The target is a helix-turn-helix transcriptional regulator from Bacteroides.

Target sequence: MHDIVTQRLNQFLVEKNITYKELSGMILMSETSLCRKLTGSRSLDLHTLISIVACLPDVSSEWLLRGKGRVCNSSSSISSDVLVEELKMENNLLKRKIQVLQELLEFKMEKIRAENGNIKK

Starting binder: SETPAEAQARRNRLLDVLEAMLFELQAALREFRRQFQRGEREGERDVAESGHSERRKRRLRRESARAFNFMFRTVRESLEAAERSLALIAALRN

Predicted complex (target, then binder):
Amino acid sequence: MHDIVTQRLNQFLVEKNITYKELSGMILMSETSLCRKLTGSRSLDLHTLISIVACLPDVSSEWLLRGKGRVCNSSSSISSDVLVEELKMENNLLKRKIQVLQELLEFKMEKIRAENGNIKK
Amino acid sequence: SETPAEAQARRNRLLDVLEAMLFELQAALREFRRQFQRGEREGERDVAESGHSERRKRRLRRESARAFNFMFRTVRESLEAAERSLALIAALRN
Repeated sequence: MHDIVTQRLNQFLVEKNITYKELSGMILMSETSLCRKLTGSRSLDLHTLISIVACLPDVSSEWLLRGKGRVCNSSSSISSDVLVEELKMENNLLKRKIQVLQELLEFKMEKIRAENGNIKK
Repeated sequence: SETPAEAQARRNRLLDVLEAMLFELQAALREFRRQFQRGEREGERDVAESGHSERRKRRLRRESARAFNFMFRTVRESLEAAERSLALIAALRN
């Protein structure tokens, strides 16, 4: 557990007696993947953090991100409009990834066939 | 001006569109996983049937493994991201 935001989140989970299994169910992520992100084995990405905060309305985003204020308050929630914009951006990113994967596969297979064709001539 | 009920209805319609897109993207990612598996098998067959030396075959196999491992990892991570987005959509509908 290497960054301060992840440490604060774990502190909140302990204080609220929320297990990684329960939290993974709330955010529909595998317990293993969540555990890796919250123990520091993998980085905690922004989308995962937003999903956690959306499911835990009591945690203060000001405290979680800046270390200021109370651990719990009603002002910690991220607005629904911000979350919808993040969803749009993520969907567009996935579309771009799919296009890149298609081009990469076509390029790689074409290169393999060309090398074999040159030798078999 | 828009009432709170109208704002929630507009938001839900947008979430429906985003959810439908995510289902299509997941289907595409799963199809890519199948295509990558086929491409990996075809590439290995092409190398095995080639006239290359065993040293060159080992090099081609290492290069192929790195490329396909990157593609498989990218698909896995993308499917995980899509699942998280679907969970967030479900949370936002409440």

All structures and binding outcomes here are computed predictions, not measurements.

## Round 1: R11→W/L14→S

R11→W/L14→S, in the binder's first helix, is predicted to disfavor binding. Neither the starting design nor this variant can be placed reliably on the target, so contacts cannot explain the drop. The starting design remains the parent.

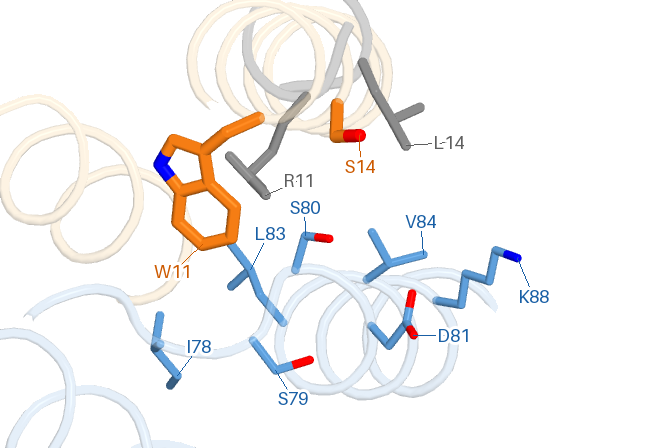
R11→W/L14→S near target S80, D81 and V84, with old side chains gray, new ones orange and target residues blue. In every panel, a dashed line is a polar contact in that particular model; the text goes by what most predictions agree on, which may be fewer bonds.

## Round 2: L25→I/E83→D

With L25→I/E83→D, the binder is expected to bind more strongly, and it becomes the parent. A well-defined complex now emerges, with I25 on helix 1 lying against target L94, K95 and I98. D83, on helix 2, makes no lasting contact. A branched hydrophobic side chain fitting that largely nonpolar patch is the likelier explanation, though the mutations are not tested separately.

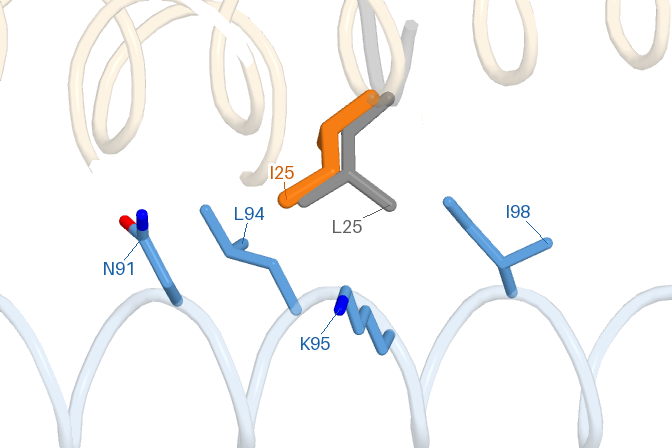
L25→I among target N91, L94, K95 and I98.

## Round 3: Q35→N/L88→W

For Q35→N/L88→W, predicted binding deteriorates relative to the parent, which is kept. There, Q35 on helix 1 rests on target L105, and L88 on helix 2 meets target L83 and L87. The variant's placement is uncertain. Tryptophan may be too bulky for the leucine's site, or the shorter asparagine may be responsible.

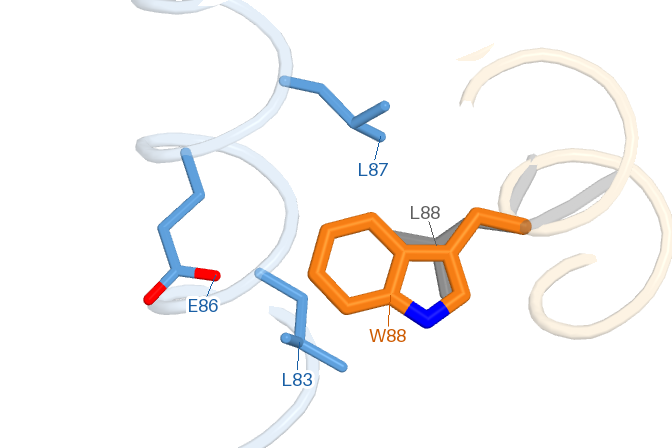
L88→W overlaid on the parent's pose, beside target L83, E86 and L87.

## Round 4: R11→E/E42→L

In the presence of R11→E/E42→L, modelled binding appears greatly diminished, and both are discarded. The parent's R11 lies against target S77 and S80 and forms a salt bridge with D81, while its E42 only grazes target M109. The variant has no dependable binding mode. Repulsion between the new glutamate and target D81 is plausible, although L42 may contribute.

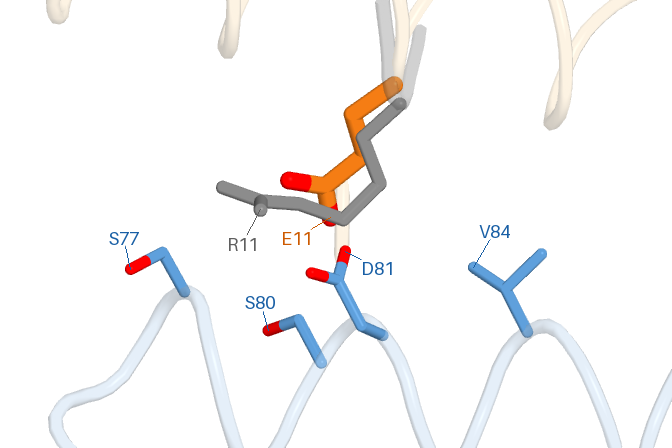
R11→E overlaid on the parent's pose, near target S77, S80, D81 and V84.

## Round 5: S78→E/A81→I

S78→E/A81→I, on helix 2, is computed to disfavor binding, so the parent stands. Both original residues are peripheral: S78 brushes target L94 and K97, and A81 brushes target E90 and L94. The variant no longer docks convincingly, perhaps because this edge has little room for larger side chains.

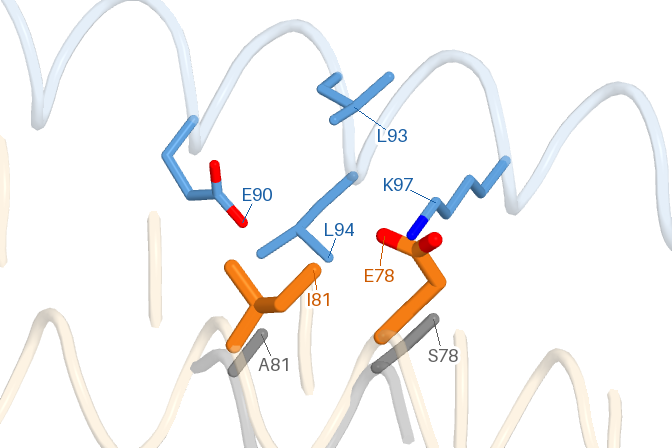
S78→E/A81→I overlaid on the parent's pose, facing target E90, L93, L94 and K97.

## Round 6: R11→V/Q35→R

If the binder carries R11→V/Q35→R, it is predicted to bind less strongly, and the pair is dropped. Valine cannot reproduce arginine's salt bridge to target D81, and R35 puts a charge where glutamine rested on target L105. Either could matter, and the variant's orientation is too uncertain to say which.

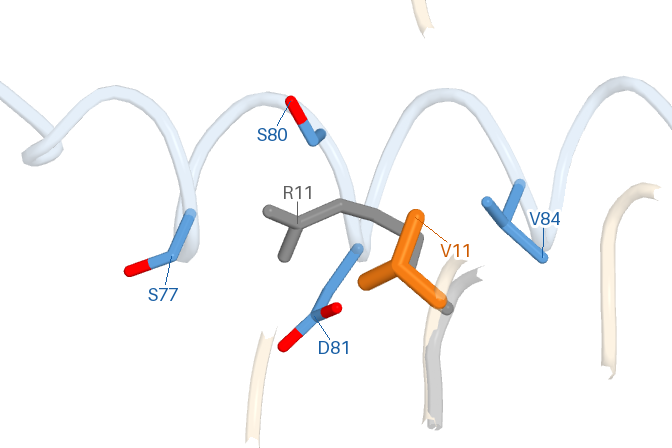
R11→V overlaid on the parent's pose, near target S80, D81 and V84.

## Round 7: R11→K/G39→A

For R11→K/G39→A, predicted binding is essentially unchanged, and the parent stays. K11 leans on target V84 in place of arginine's contacts with S77, S80 and D81. A39 settles against target M109, which glycine scarcely reached, and binder H52 picks up target I119. Keeping a positive charge may suffice at position 11, or the new packing may offset a loss.

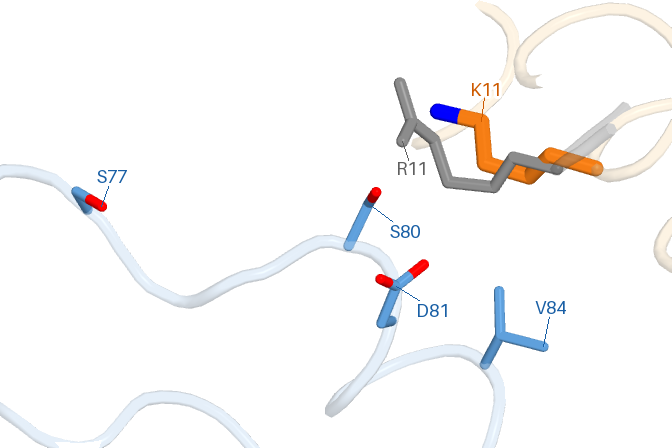
R11→K near target S77, S80, D81 and V84.

## Round 8: E63→D

With E63→D on helix 2, modelled binding appears unaffected, and the mutation is not retained. The shorter acid gives up a glancing contact with target K108. The salt bridge from binder R11 to target D81 also disappears, suggesting that this particular pairing is dispensable.

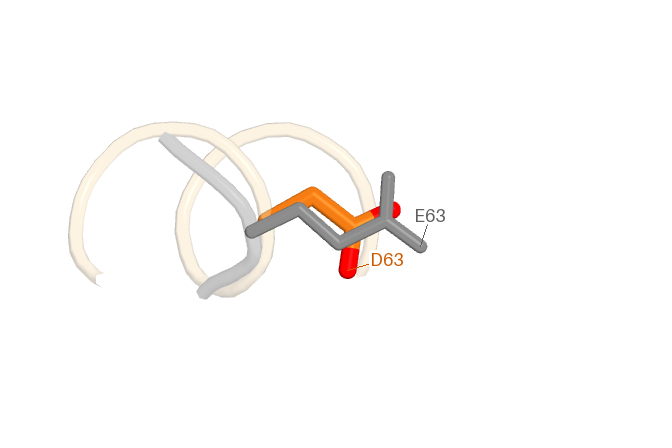
E63→D with the parent overlaid on the new pose and no target residue near enough to draw.

## Round 9: L18→A

L18→A, on helix 1, is predicted to disfavor binding strongly, so leucine stays. In the parent, L18 nestles against target L87 and K88 and makes a backbone hydrogen bond to target N91. With alanine, the complex is no longer well defined. Alanine has the same backbone groups, so the lost hydrophobic bulk is the likely cause.

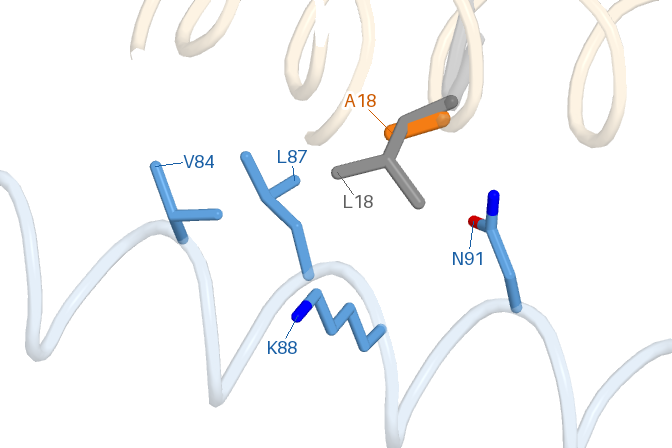
L18→A overlaid on the parent's pose, among target V84, L87, K88 and N91.

## Round 10: Q35→A/E63→D

A binder bearing Q35→A/E63→D is expected to bind about as strongly as the parent, which is kept. A35 only skims target L105, where glutamine made fuller contact, and D63 here keeps a light touch on target K108. The glutamine seems to contribute little, which casts more suspicion on the tryptophan in round 3.

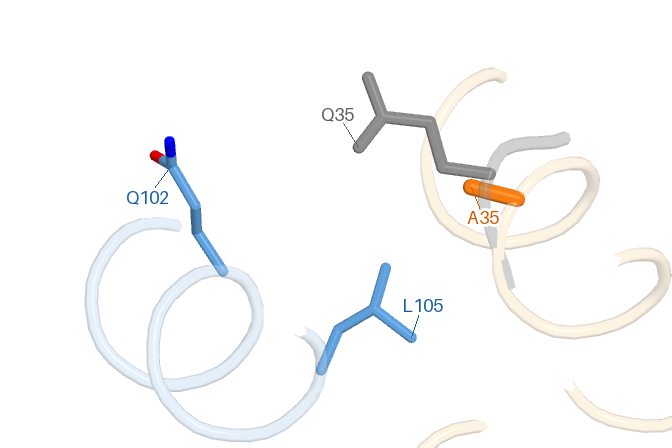
Q35→A beside target Q102 and L105.

## Round 11: R11→M

For R11→M, computed binding deteriorates, and arginine stays. Methionine is long and flexible but offers no charge to target D81, and the variant cannot be placed with confidence. Since the lysine variant holds up and round 8 loses the salt bridge harmlessly, a positive charge in this area probably matters more than one fixed ion pair.

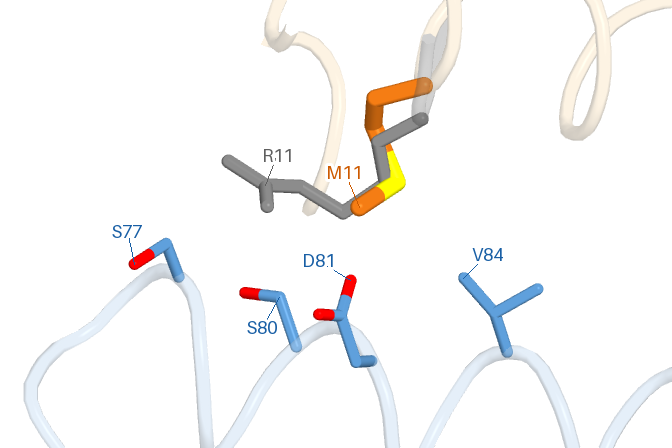
R11→M overlaid on the parent's pose, near target S77, S80 and D81.

## Round 12: I25→D/S85→K

With I25→D/S85→K, predicted binding appears diminished, and neither is carried forward. The variant has no clear docking geometry. Aspartate would put a charge where isoleucine sits against target L94, K95 and I98, probably at a cost in desolvation. S85, on helix 2, only brushes target L87 and E90, but a lysine there could also interfere.

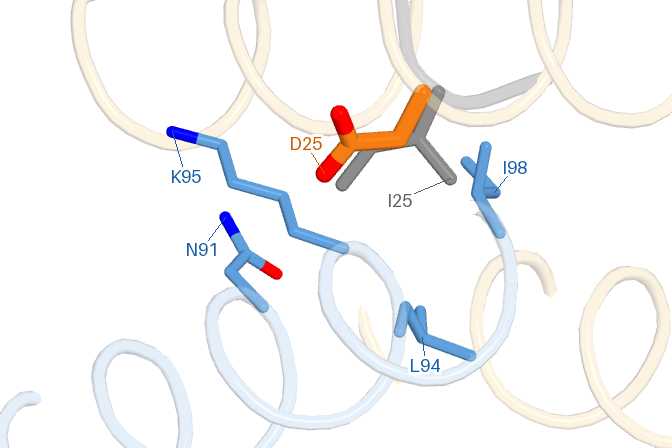
I25→D overlaid on the parent's pose, among target N91, L94, K95 and I98.

## Round 13: R10→N/I89→M

R10→N/I89→M has a neutral influence on predicted binding, leaving the parent in place. N10 loses arginine's salt bridge to target D81, while M89 covers target L87 as isoleucine did. Elsewhere, binder M21 closes onto target N91 and binder R56 pairs with target E115, which may compensate.

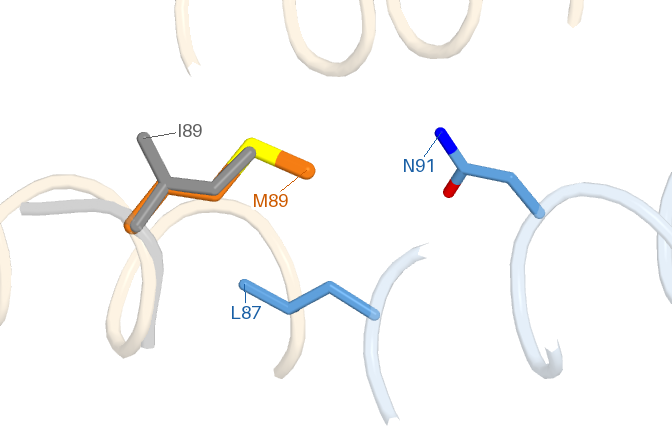
I89→M near target L87 and N91, with the parent overlaid on the new pose.

## Round 14: M21→Q/D46→M

With M21→Q/D46→M, both on helix 1, the binder is predicted to bind far more strongly, and it becomes the parent. M21 made only marginal contact with target N91 and K95, whereas Q21 hydrogen-bonds to N91, as suits a pair of amides. D46 hardly reached target N116, whereas M46 lies across I112, R113 and N116, presumably exploiting their aliphatic portions. Binder E42 also gains packing against target M109. Both mutations look useful, but their shares cannot be separated.

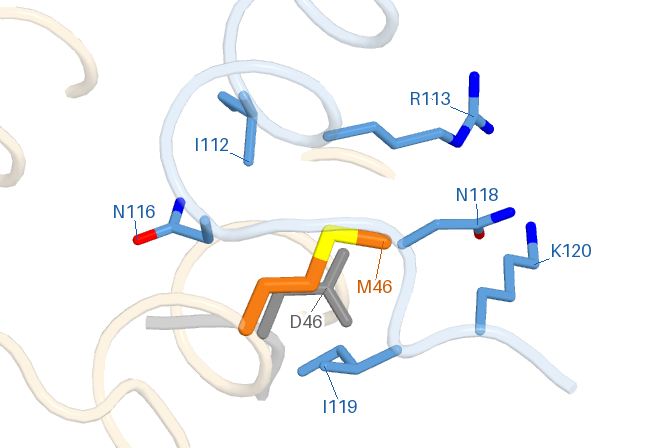
D46→M beside target I112, R113, N116 and I119.

## Round 15: L18→D/H52→L

For L18→D/H52→L, modelled binding deteriorates, so the parent is kept. D18 retains the contact with target L87 and the backbone hydrogen bond to N91 but loses K88. In the binder's loop, L52 trades histidine's hydrogen bonds, to target N116 and the E115 backbone, for packing against I119. Either loss may explain the drop, which comes despite a new salt bridge from binder E63 to target K111.

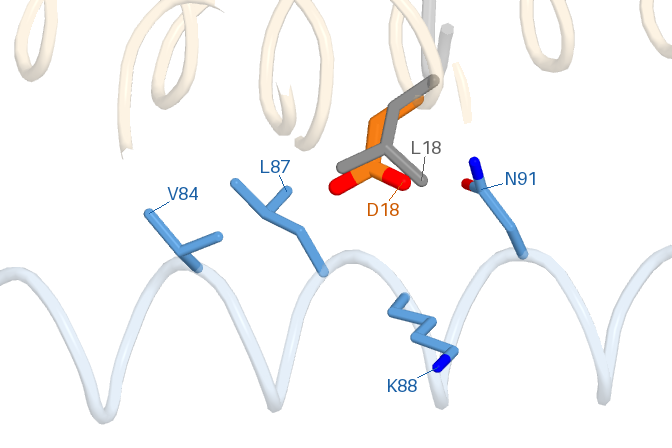
L18→D among target V84, L87, K88 and N91.

## Round 16: R56→V/L60→Y

In the presence of R56→V/L60→Y, computed binding appears unaffected, and the parent stands. On helix 2, neither arginine nor valine at 56 holds a steady contact. L60 rests on target E115, while Y60 only skims I112 and E115. This stretch seems to bear little of the load.

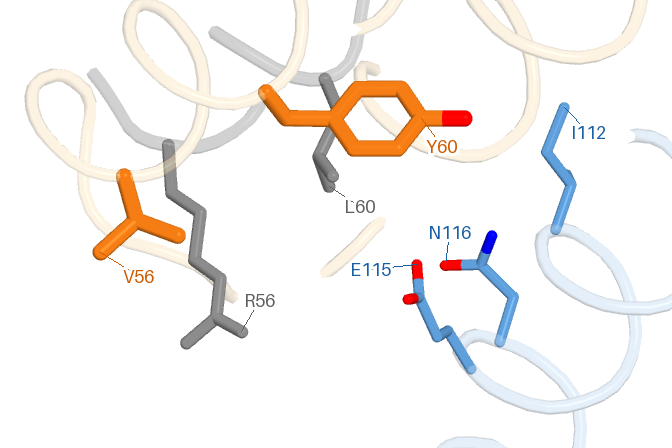
R56→V/L60→Y near target I112, E115 and N116.

## Round 17: F36→A

F36→A, on helix 1, is predicted to favor binding and is carried forward. Phenylalanine lay against target L101 and L105, and alanine scarcely reaches L105, so locally contact is lost. One turn away, however, binder F32 leaves target I98 and takes over L101 and L105. The two rings may have been competing for a patch that one fits better alone.

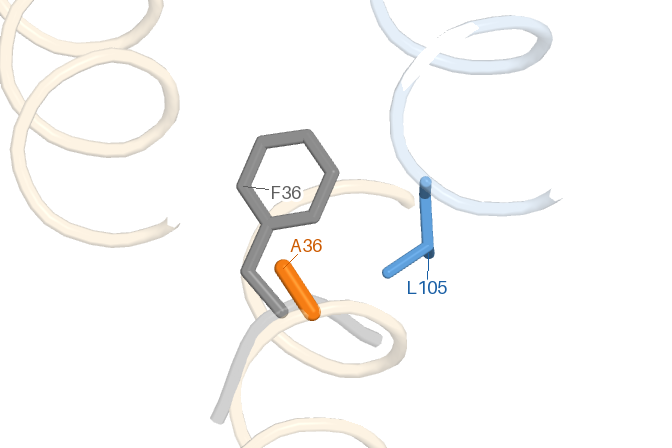
F36→A beside target L105, with the previous parent overlaid on the new pose.

## Round 18: G43→I/M46→R

With G43→I/M46→R, the binder is expected to bind about as strongly, and the parent stays. I43 reaches target K108, M109 and I112, where glycine made little contact. R46 keeps target I112 and makes a backbone hydrogen bond to N116, but brings its charge close to target R113. Elsewhere, binder H52 loses its hydrogen bonds, binder R11 gains target S77, and binder E63 is no longer near the like charge of target E115. Gains and losses plausibly cancel.

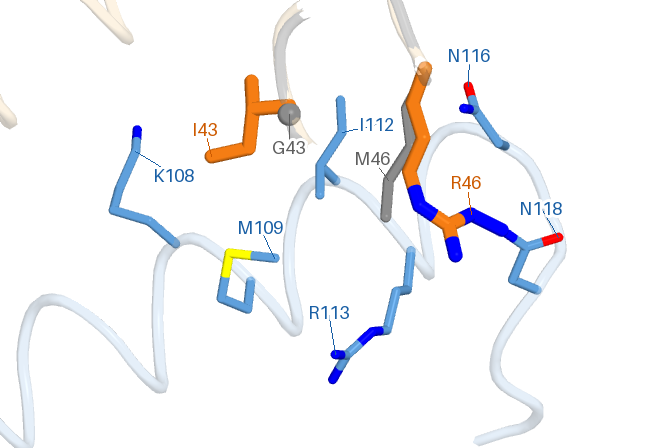
G43→I/M46→R near target K108, M109, I112, R113 and N116, with the parent overlaid on the new pose.

## The resulting design

The best design is that of round 17, carrying M21→Q/L25→I/F36→A/D46→M/E83→D. It has a confidently modelled interface and is predicted to bind far better than the start.

Final binder: SETPAEAQARRNRLLDVLEAQLFEIQAALREFRRQAQRGEREGERMVAESGHSERRKRRLRRESARAFNFMFRTVRESLEAADRSLALIAALRN

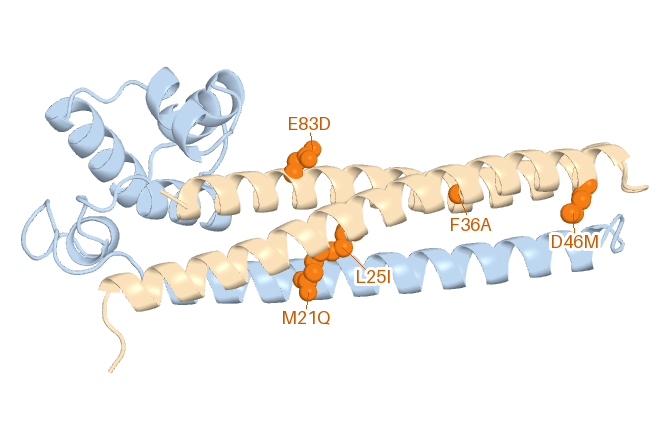
The final complex, with the target pale blue, the binder pale orange and side chains that differ from the start as orange spheres.

## What this target wants

The predictions favor a binder that follows the target's helical surface from S80 to N116 with mostly hydrophobic side chains. On binder helix 1, that means leucine at 18 against target L87 and K88, isoleucine at 25 against target L94 and I98, and phenylalanine at 32 on target L101 and L105, with a small neighbor at 36. Helix 2 adds L88 and I89 on target L87, and the untested F68, F70 and M71 around target L104 and L105.

They also favor a positive charge at binder position 11, near target D81, and the combination of glutamine at 21 for target N91 with methionine at 46 for target I112. Loop residue H52 supplies hydrogen bonds, though their value is never isolated. Binder positions 56, 60 and 63 tolerate the substitutions tried.

The clearest things to avoid are truncating binder L18 and removing the positive charge at 11. On the weaker evidence of paired mutations, the predictions also disfavor acids at 18 or 25 and extra bulk at 78, 81 or 88.